Designing a minibinder against a Rho N-terminal domain-containing protein

The target is a Rho termination factor N-terminal domain-containing protein from Alphaproteobacteria, and the sequence used here may be only one domain of it. Rho itself is the bacterial factor that helps end transcription. The binder is a minibinder of 83 residues, whose first two helices matter most here.

Target sequence: MPLSRDQIRQLIGMLGETGARIGLENSFYTAKDLRNIANSMGLNLPAKATKKIIISEIILKVSQRIDKPIEELLRMSSSELLSYFEKVKPKKEELLKILSELDFHPGSEYQKSLYKYAARQISETGMFQRVASSA

Starting binder sequence: SKEYKEMLKKKIAKLAGQILDLFLEIQDLIEELKNNEDLDDETKEKKKKKLAKYEKEFEKLKKELKKEFKEFDEEEEKEEEDD

This is the structural model for those sequences.
């Protein structure tokens, strides 16, 4: 039985993210079913992703608050990014995923100021990319 | 206690799975009642009664899950204080 993004959002609203994760883990959905659901949402999961990882990625995708693609974030200044993050208030896990896609893995000391750290790293990455492409 | 927390985890997992399964059954019944023009009146009425029964059970399970989450959270807080 397919499960839509809206149905997953309703589950999160009813059960919270923890409850929705536990429900999906203990449902009749197999890892293959959940991978098909994730693919329909535009997620590109490794072939070896476990059921738990697939569920976590689905919930993160449904719960994401950042509504700008990474290409747009990379064009923003550090102050613009910080203001944006303070406005939309993404969860730590969402920001860590974006940073990981840029190959940044901040230690626990930077995670206390994660919005500021992410704003700086993303803006600096964008600047370097623009300089490299201006030739 | 550890044993009590593990019992609560098992209850929560069972309830969450049942809620998901029932949610999907309810959605299927609503879609069928809305979209299947071939249903005769007797079959429609039988499905409406089933939907009402499922919706009542769904609300019962949601209430029970909230109770178990609250109990689990309270047990977590007790263990932190007792250390």

The site lies near the target's N-terminus. Its helical part offers Gln7, Gln10, Leu11, Met14, Leu15, Thr18, Gly19, Ile22, Gly23, Leu24 and Asn26, and its loops add Met1, Leu3, Ser27, Phe28 and Tyr29. It is therefore largely greasy, with polar groups at the edges and exposed backbone in the loop. The structures are computed models, and whether each change helps or hurts binding is likewise a computed prediction that no experiment has checked. The starting binder has no reliably modelled position on the target, so its contacts cannot be described. Each variant below is compared with the parent sequence, meaning the best design so far.

1. The first variant combines A13R in helix 1 with F58I and K62E in helix 2. Together they put a long, positively charged side chain in place of a small one, trade an aromatic ring for a branched aliphatic chain, and reverse a charge. The parent's contacts at all three positions are unknown. Binding-wise, the A13R/F58I/K62E variant is predicted to be unchanged. The new model is no better placed on the target than the old one, so the contacts offer no explanation, and the parent sequence stays as it is.

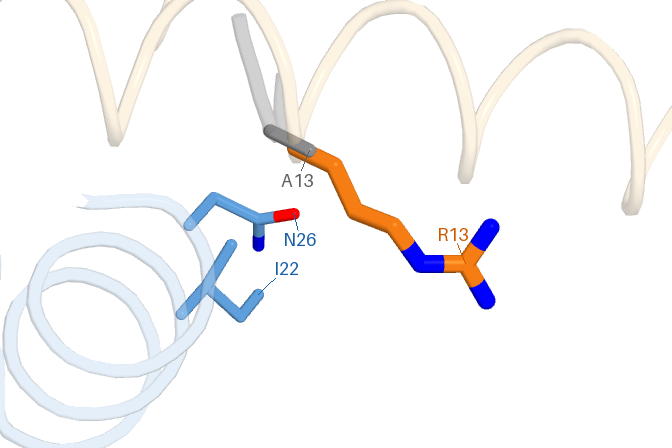
Close-up of A13R, with the old side chain in gray, the new one in orange and the target's Ile22 and Asn26 in blue. Each close-up shows one of several predicted models, with close polar atoms joined by dashes; only those that persist from model to model count as bonds in the text.

2. Next come L20F and Q27N in helix 1 and F58H in helix 2. The first enlarges a hydrophobic side chain, the second shortens a polar one, and the third replaces a greasy ring with a more polar one. Again, the parent has no dependable contacts to compare. With L20F/Q27N/F58H, this binder is predicted to grip the target about the same. The variant's position is also uncertain, so it cannot be said whether the three swaps are neutral or offset one another. The parent sequence is kept.

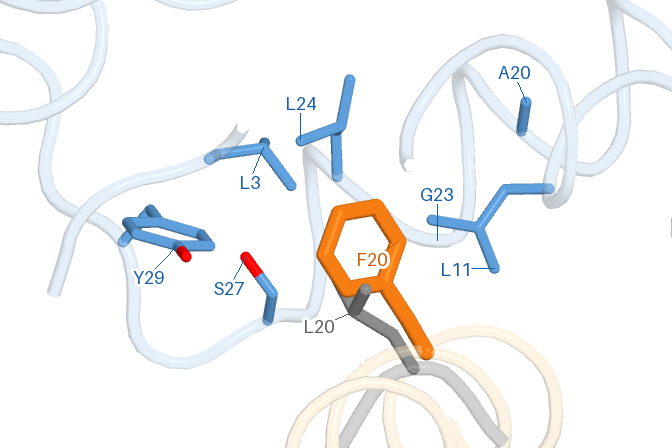
Close-up of L20F, with the target's Leu3, Leu11, Ala20, Gly23, Leu24, Ser27 and Tyr29.

3. This variant stays within helix 1: A13S adds a small hydroxyl, L20G strips away a side chain, and D21F replaces a negative charge with a large aromatic ring. What the old residues touch remains unresolved. Following A13S/L20G/D21F, this binder is predicted to bind the target more weakly. No trustworthy contacts emerge to say why, and the three swaps cannot be separated. The parent sequence carries on unaltered.

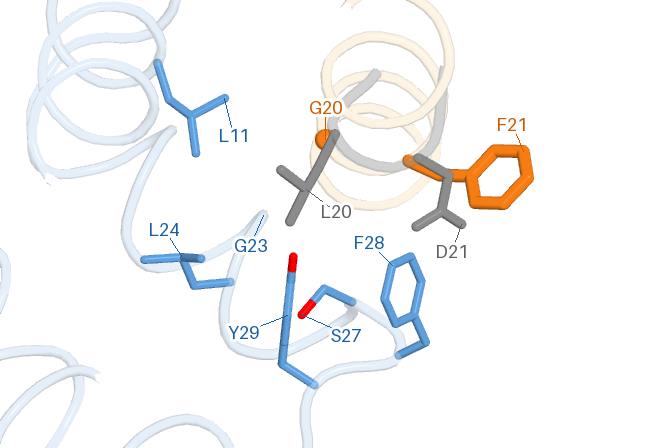
Close-up of L20G and D21F, with the target's Leu11, Gly23, Leu24, Ser27, Phe28 and Tyr29.

4. Here F23E puts a negative charge in place of an aromatic ring in helix 1, while K62L and L65M alter helix 2, the first removing a positive charge and the second exchanging one hydrophobic side chain for another. The parent's contacts at these positions are still unknown. The F23E/K62L/L65M variant is thought to leave this binder less able to bind the target. A charged Glu23 would suit a greasy surface poorly, which may contribute, but the model shows no reliable contacts to support that. The parent sequence is retained.

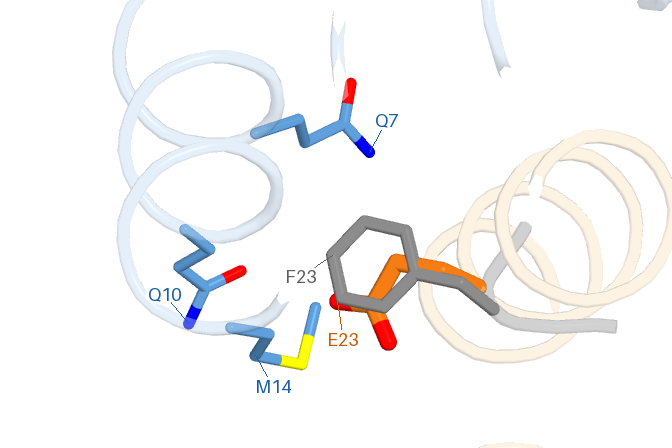
Close-up of F23E, with the target's Gln7, Gln10 and Met14.

5. The next set is L20Y, D28S and L65M. In helix 1, Leu20 gains an aromatic ring with a hydroxyl and Asp28 loses its charge; in helix 2, Leu65 becomes Met. The parent still gives no clear view of the old contacts. Under L20Y/D28S/L65M, binding to the target is predicted to be worse. L65M also appears in the preceding variant, but neither set isolates it, and no modelled contact settles the matter. The parent sequence does not change.

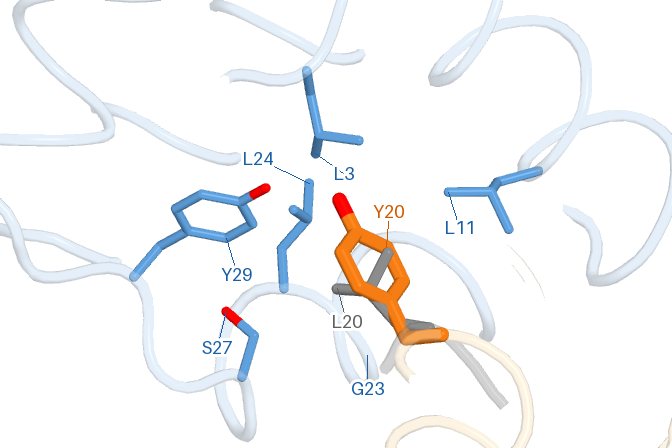
Close-up of L20Y, with the target's Leu3, Leu11, Gly23, Leu24, Ser27 and Tyr29.

6. L20T and D21N make two neighboring helix 1 residues polar and uncharged, and K66M replaces a positive charge in helix 2 with a hydrophobic side chain. The old residues' contacts are, as before, unknown. If L20T/D21N/K66M were made, binding of this binder to the target would probably be improved. The model now sits confidently on the target. Thr20 rests against Leu11, Gly23 and Ser27, while Asn21 lies against Ser27 and Phe28 and hydrogen-bonds to the backbone of Phe28. Met66 makes no lasting contact. The uncharged, polar Asn21 probably suits the exposed loop backbone, though the gain belongs to the set. This variant becomes the parent sequence.

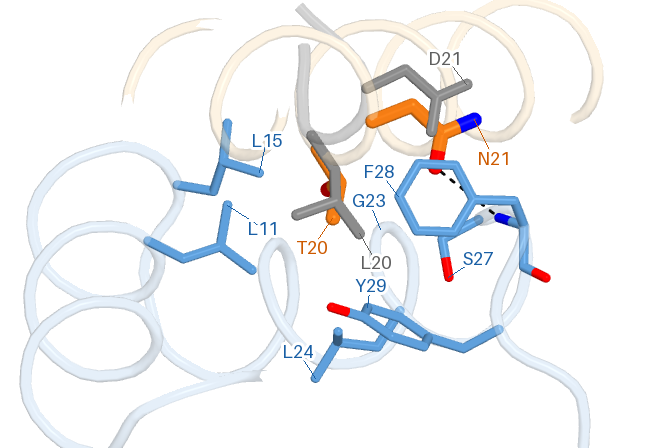
Close-up of L20T and D21N, with the target's Leu11, Leu15, Gly23, Leu24, Ser27, Phe28 and Tyr29.

7. A13Q, T20W and N21K all fall in helix 1. In the parent, Ala13 grazes Ile22 and Asn26, Thr20 sits on Leu11, Gly23 and Ser27, and Asn21 holds Ser27 and Phe28, with its hydrogen bond to the Phe28 backbone. Binding-wise, the A13Q/T20W/N21K variant is predicted to be severely impaired. The confident placement is lost, and the old contacts with it. Trp20 is far bulkier than Thr20, so crowding is a plausible cause, but the swaps are not separated. The parent sequence stands.

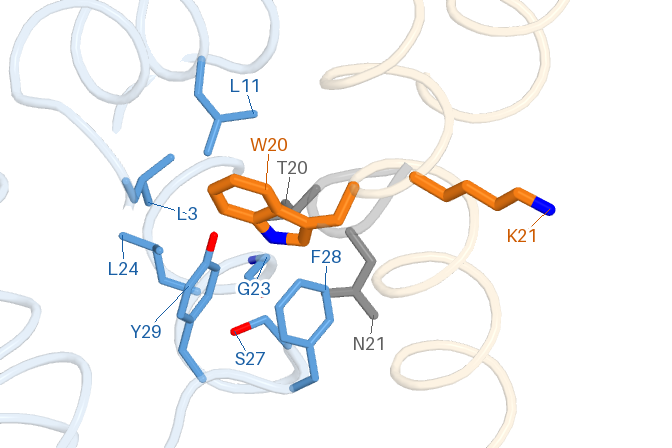
Close-up of T20W and N21K, with the target's Leu3, Leu11, Gly23, Leu24, Ser27, Phe28 and Tyr29.

8. L24W and E25V change helix 1, and F58M changes helix 2. Leu24 lies against Leu3, Gln7, Phe28 and Tyr29; Glu25 brushes Met1 and Phe28; Phe58 covers Met14. With L24W/E25V/F58M, this binder is predicted to grip the target about the same. Trp24 keeps Leu3, Phe28 and Tyr29 but gives up Gln7, Val25 has no stable partner, and Met58 still covers Met14. Elsewhere, Ile19 reaches Leu15, Gln27 gains firmer contact with Gln7, and Lys62 meets Met14, while Thr20 leaves Leu11. These gains and losses may roughly cancel. The parent sequence is kept.

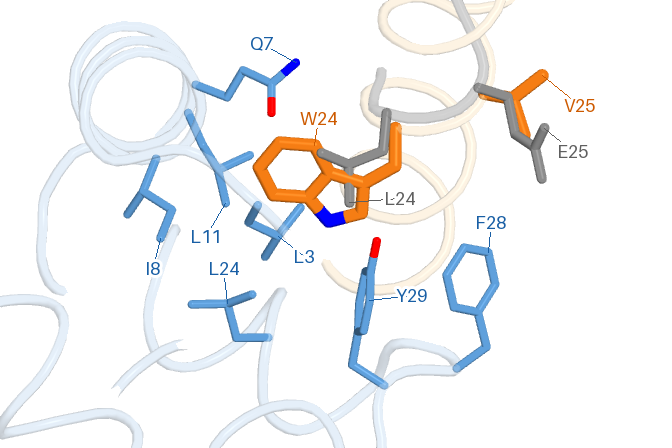
Close-up of L24W and E25V, with the target's Leu3, Gln7, Ile8, Leu11, Leu24, Phe28 and Tyr29.

9. A16V, F23E and Q27E again alter helix 1. Ala16 nestles against Ile22, Phe23 covers Gln7, Gln10 and Met14, and Gln27 lightly touches the same two glutamines. Following A16V/F23E/Q27E, this binder is predicted to bind the target much more weakly. No reliable placement survives. Replacing the Phe23 ring with a charged side chain probably sacrifices hydrophobic contact with Met14, although the other two swaps may also contribute. The parent sequence remains in place.

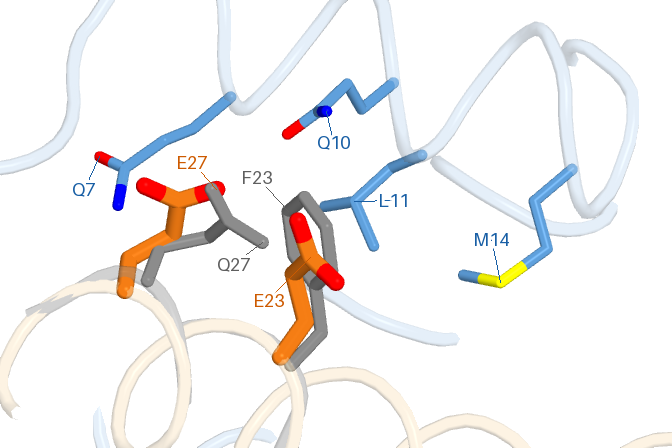
Close-up of F23E and Q27E, with the target's Gln7, Gln10, Leu11 and Met14.

10. This variant joins G17N, N21I and Q27S. Gly17 passes close to Gly23, Asn26 and Ser27; Asn21 has its contacts with Ser27 and Phe28 and its hydrogen bond to the Phe28 backbone; Gln27 skims Gln7 and Gln10. The G17N/N21I/Q27S variant is thought to leave this binder far less able to bind the target. Its position is no longer well defined. The Ile21 side chain cannot form a hydrogen bond, a likely part of the loss, but the set does not isolate it. The parent sequence is unchanged.

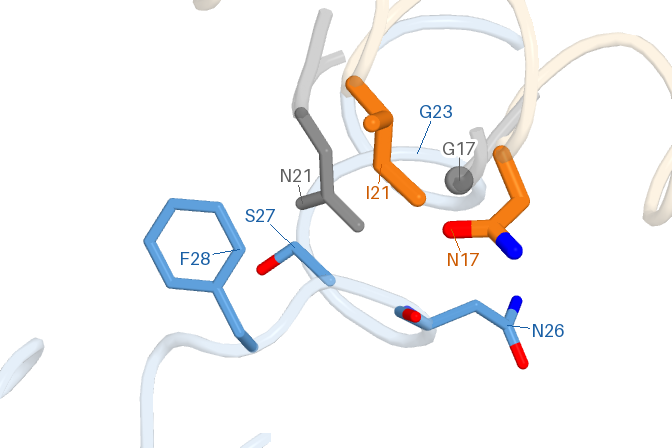
Close-up of G17N and N21I, with the target's Gly23, Asn26, Ser27 and Phe28.

11. L24A, Q27S and E31D shorten three helix 1 side chains. Leu24 rests on Leu3, Gln7, Phe28 and Tyr29, Gln27 makes only light contact with Gln7 and Gln10, and Glu31 has no stable partner. Under L24A/Q27S/E31D, binding to the target is predicted to be better. Ala24 keeps Phe28 and Tyr29, Ser27 settles on Gln7, and Asp31 hydrogen-bonds to Gln7. Phe23 now reaches Leu3, Ile19 meets Leu15 and Glu25 meets Met1, though Thr20 loses Leu11. The smaller side chains may allow a closer fit. All three swaps pass into the new parent sequence.

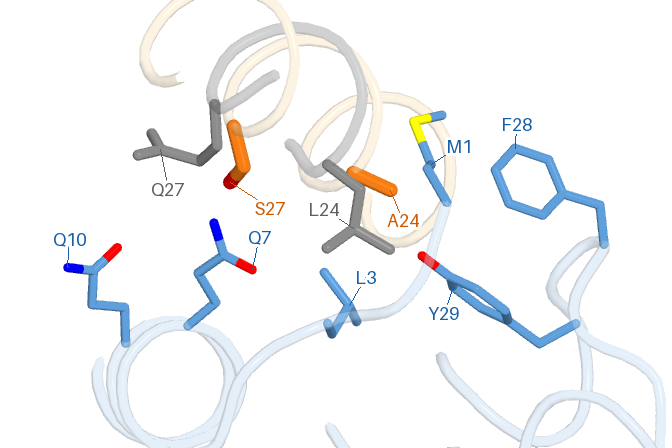
Close-up of L24A and Q27S, with the target's Met1, Leu3, Gln7, Gln10, Phe28 and Tyr29.

12. The next variant carries G17F, N21D and F23A. Gly17 runs close to Gly23, Asn26 and Ser27, Asn21 keeps its loop contacts and backbone hydrogen bond, and Phe23 now spans Leu3, Gln7, Gln10, Leu11 and Met14. If G17F/N21D/F23A were made, binding of this binder to the target would probably be badly compromised. The model loses its confident position. Ala23 is too small to replace the broad hydrophobic contact of Phe23, which probably matters, but the other swaps could be equally harmful. The parent sequence is not replaced.

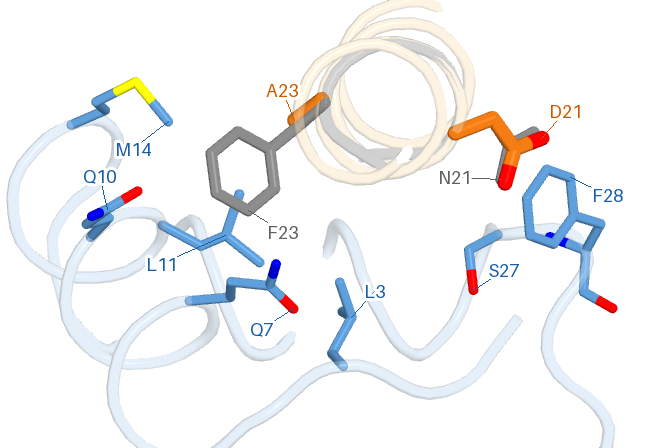
Close-up of F23A and N21D, with the variant laid onto the earlier design's pose and the target's Leu3, Gln7, Gln10, Leu11, Met14, Ser27 and Phe28.

13. I19A and D28F are in helix 1, and K44R is in helix 2. Ile19 sits on Leu15, Asp28 lies against Met1, and Lys44 has no lasting contact. Binding-wise, the I19A/D28F/K44R variant is predicted to be improved. Ala19 keeps Leu15, Phe28 of the binder keeps Met1, and Arg44 still touches nothing consistently. Ile12 gains Ile22, while Phe58 and Met66 both gain Leu15. An uncharged aromatic ring should suit Met1 better than Asp28 did, though the gain cannot be assigned to one swap. This variant becomes the parent sequence.

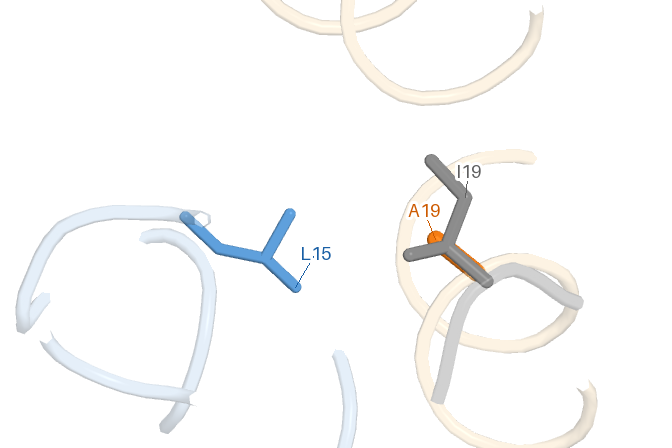
Close-up of I19A, with the target's Leu15.

14. A13E, T20I and D31E follow, all in helix 1. Ala13 has slight contact with Ile22 and Asn26, Thr20 sits against Gly23, Leu24 and Ser27, and Asp31 hydrogen-bonds to Gln7. With A13E/T20I/D31E, this binder is predicted to grip the target about the same. Glu13 makes fuller contact with Ile22 and Asn26, and Ile20 adds Leu11 and Tyr29. In exchange, Glu31 loses the hydrogen bond, Ala19 leaves Leu15 and Ser27 leaves Gln7. Added greasy contact probably offsets these losses. The parent sequence is retained.

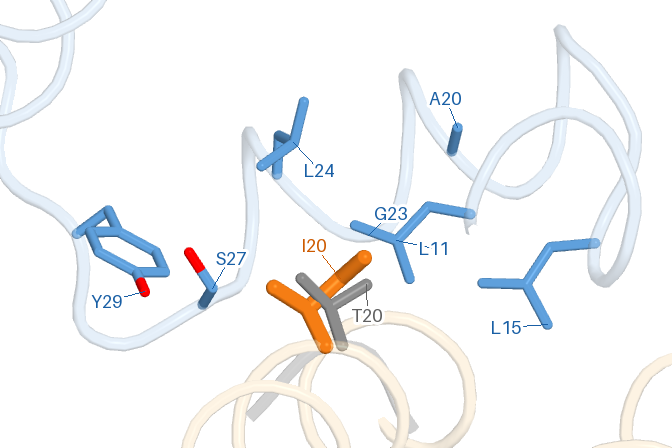
Close-up of T20I, with the target's Leu11, Leu15, Ala20, Gly23, Leu24, Ser27 and Tyr29.

15. F23M and E25N change helix 1, and F58K changes helix 2. Phe23 spans Leu3, Gln7, Gln10, Leu11 and Met14, Glu25 brushes Met1 and Phe28, and Phe58 covers Met14 and Leu15. Following F23M/E25N/F58K, this binder is predicted to bind the target more weakly. Met23 keeps only Gln10 and Leu11, Asn25 only a light touch on Phe28, and Lys58 only Met14. Asp31 loses its hydrogen bond, Met66 leaves Leu15 and Phe69 leaves Thr18. New contacts from Thr20, including a hydrogen bond to the Gly23 backbone, and from Leu65 to Leu15 seem not to compensate. Losing two aromatic rings is a likely reason. The parent sequence stays.

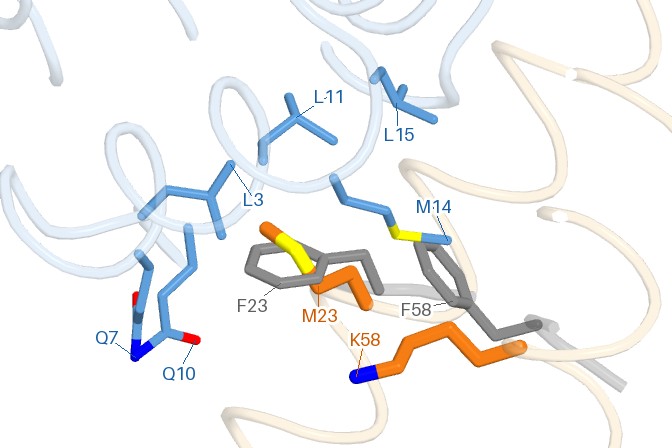
Close-up of F23M and F58K, with the target's Leu3, Gln7, Gln10, Leu11, Met14 and Leu15.

16. A13Q and N21M alter helix 1, and F58Y adds a hydroxyl in helix 2. Ala13 grazes Ile22 and Asn26, Asn21 holds Ser27 and Phe28 with its backbone hydrogen bond, and Phe58 covers Met14 and Leu15. The A13Q/N21M/F58Y variant is thought to leave this binder far less able to bind the target. Gln13 touches its two neighbors more fully, and Met21 adds Tyr29, but the hydrogen bond disappears. Tyr58 drops Leu15, Ala19 does the same, and Ala24 leaves Phe28 and Tyr29. Met21 cannot replace the polar interaction, a probable but not isolated cause. The parent sequence is not displaced.

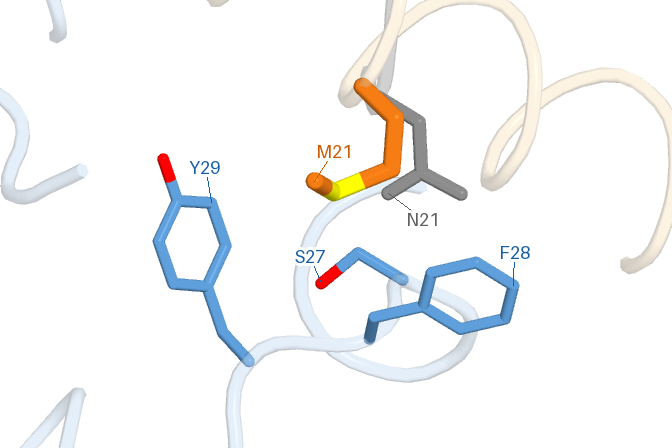
Close-up of N21M, with the target's Ser27, Phe28 and Tyr29.

The overall best is therefore the parent sequence set by I19A/D28F/K44R, which also carries L20T/D21N/K66M and L24A/Q27S/E31D. It is predicted to bind far more strongly than the starting design, through a confidently modelled interface.

Final binder sequence: SKEYKEMLKKKIAKLAGQATNLFAEISFLIDELKNNEDLDDETREKKKKKLAKYEKEFEKLKKELMKEFKEFDEEEEKEEEDD

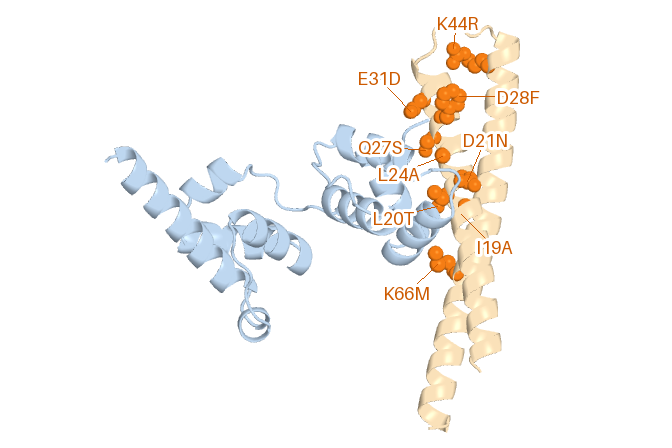
The whole final complex, with the target in pale blue, the binder in pale orange and the side chains that differ from the start as orange spheres.

What this target wants, as far as the predictions go, is a greasy helix face with a few well-placed polar groups. Phe23 is the broadest contact, covering Leu3, Leu11, Met14 and the two glutamines. Every set that replaces it, with Glu, Ala or Met, is predicted to be worse, so the predictions favor a large aromatic side chain there. Asn21 serves the loop, and every set that removes it from an established parent falls sharply; an uncharged polar side chain able to hydrogen-bond to the Phe28 backbone looks best.

Small residues are favored where the helix runs close to the target. Ala16 meets Ile22, Ala19 meets Leu15 and Ala24 meets Phe28 and Tyr29. Gly17 is probably best left alone, though both sets that enlarge it also change Asn21. At position 20, Thr and Ile look equivalent in their sets, while the set with Trp fares badly. Position 13 is unclear: sets with Arg or Glu hold steady, but both with Gln fall alongside changes at Asn21.

At the edges, Phe28 of the binder suits Met1, and Ser27 and Asp31 suit Gln7, although losing the Asp31 hydrogen bond is tolerated in one set. In helix 2, hydrophobic Phe58 and Met66 cover Leu15, with Phe58 also on Met14, and Phe69 reaches Thr18, Gly19 and Ile22. The predictions advise against charge at position 23, and more tentatively at 58, and against trading away Asn21 for extra greasy contact.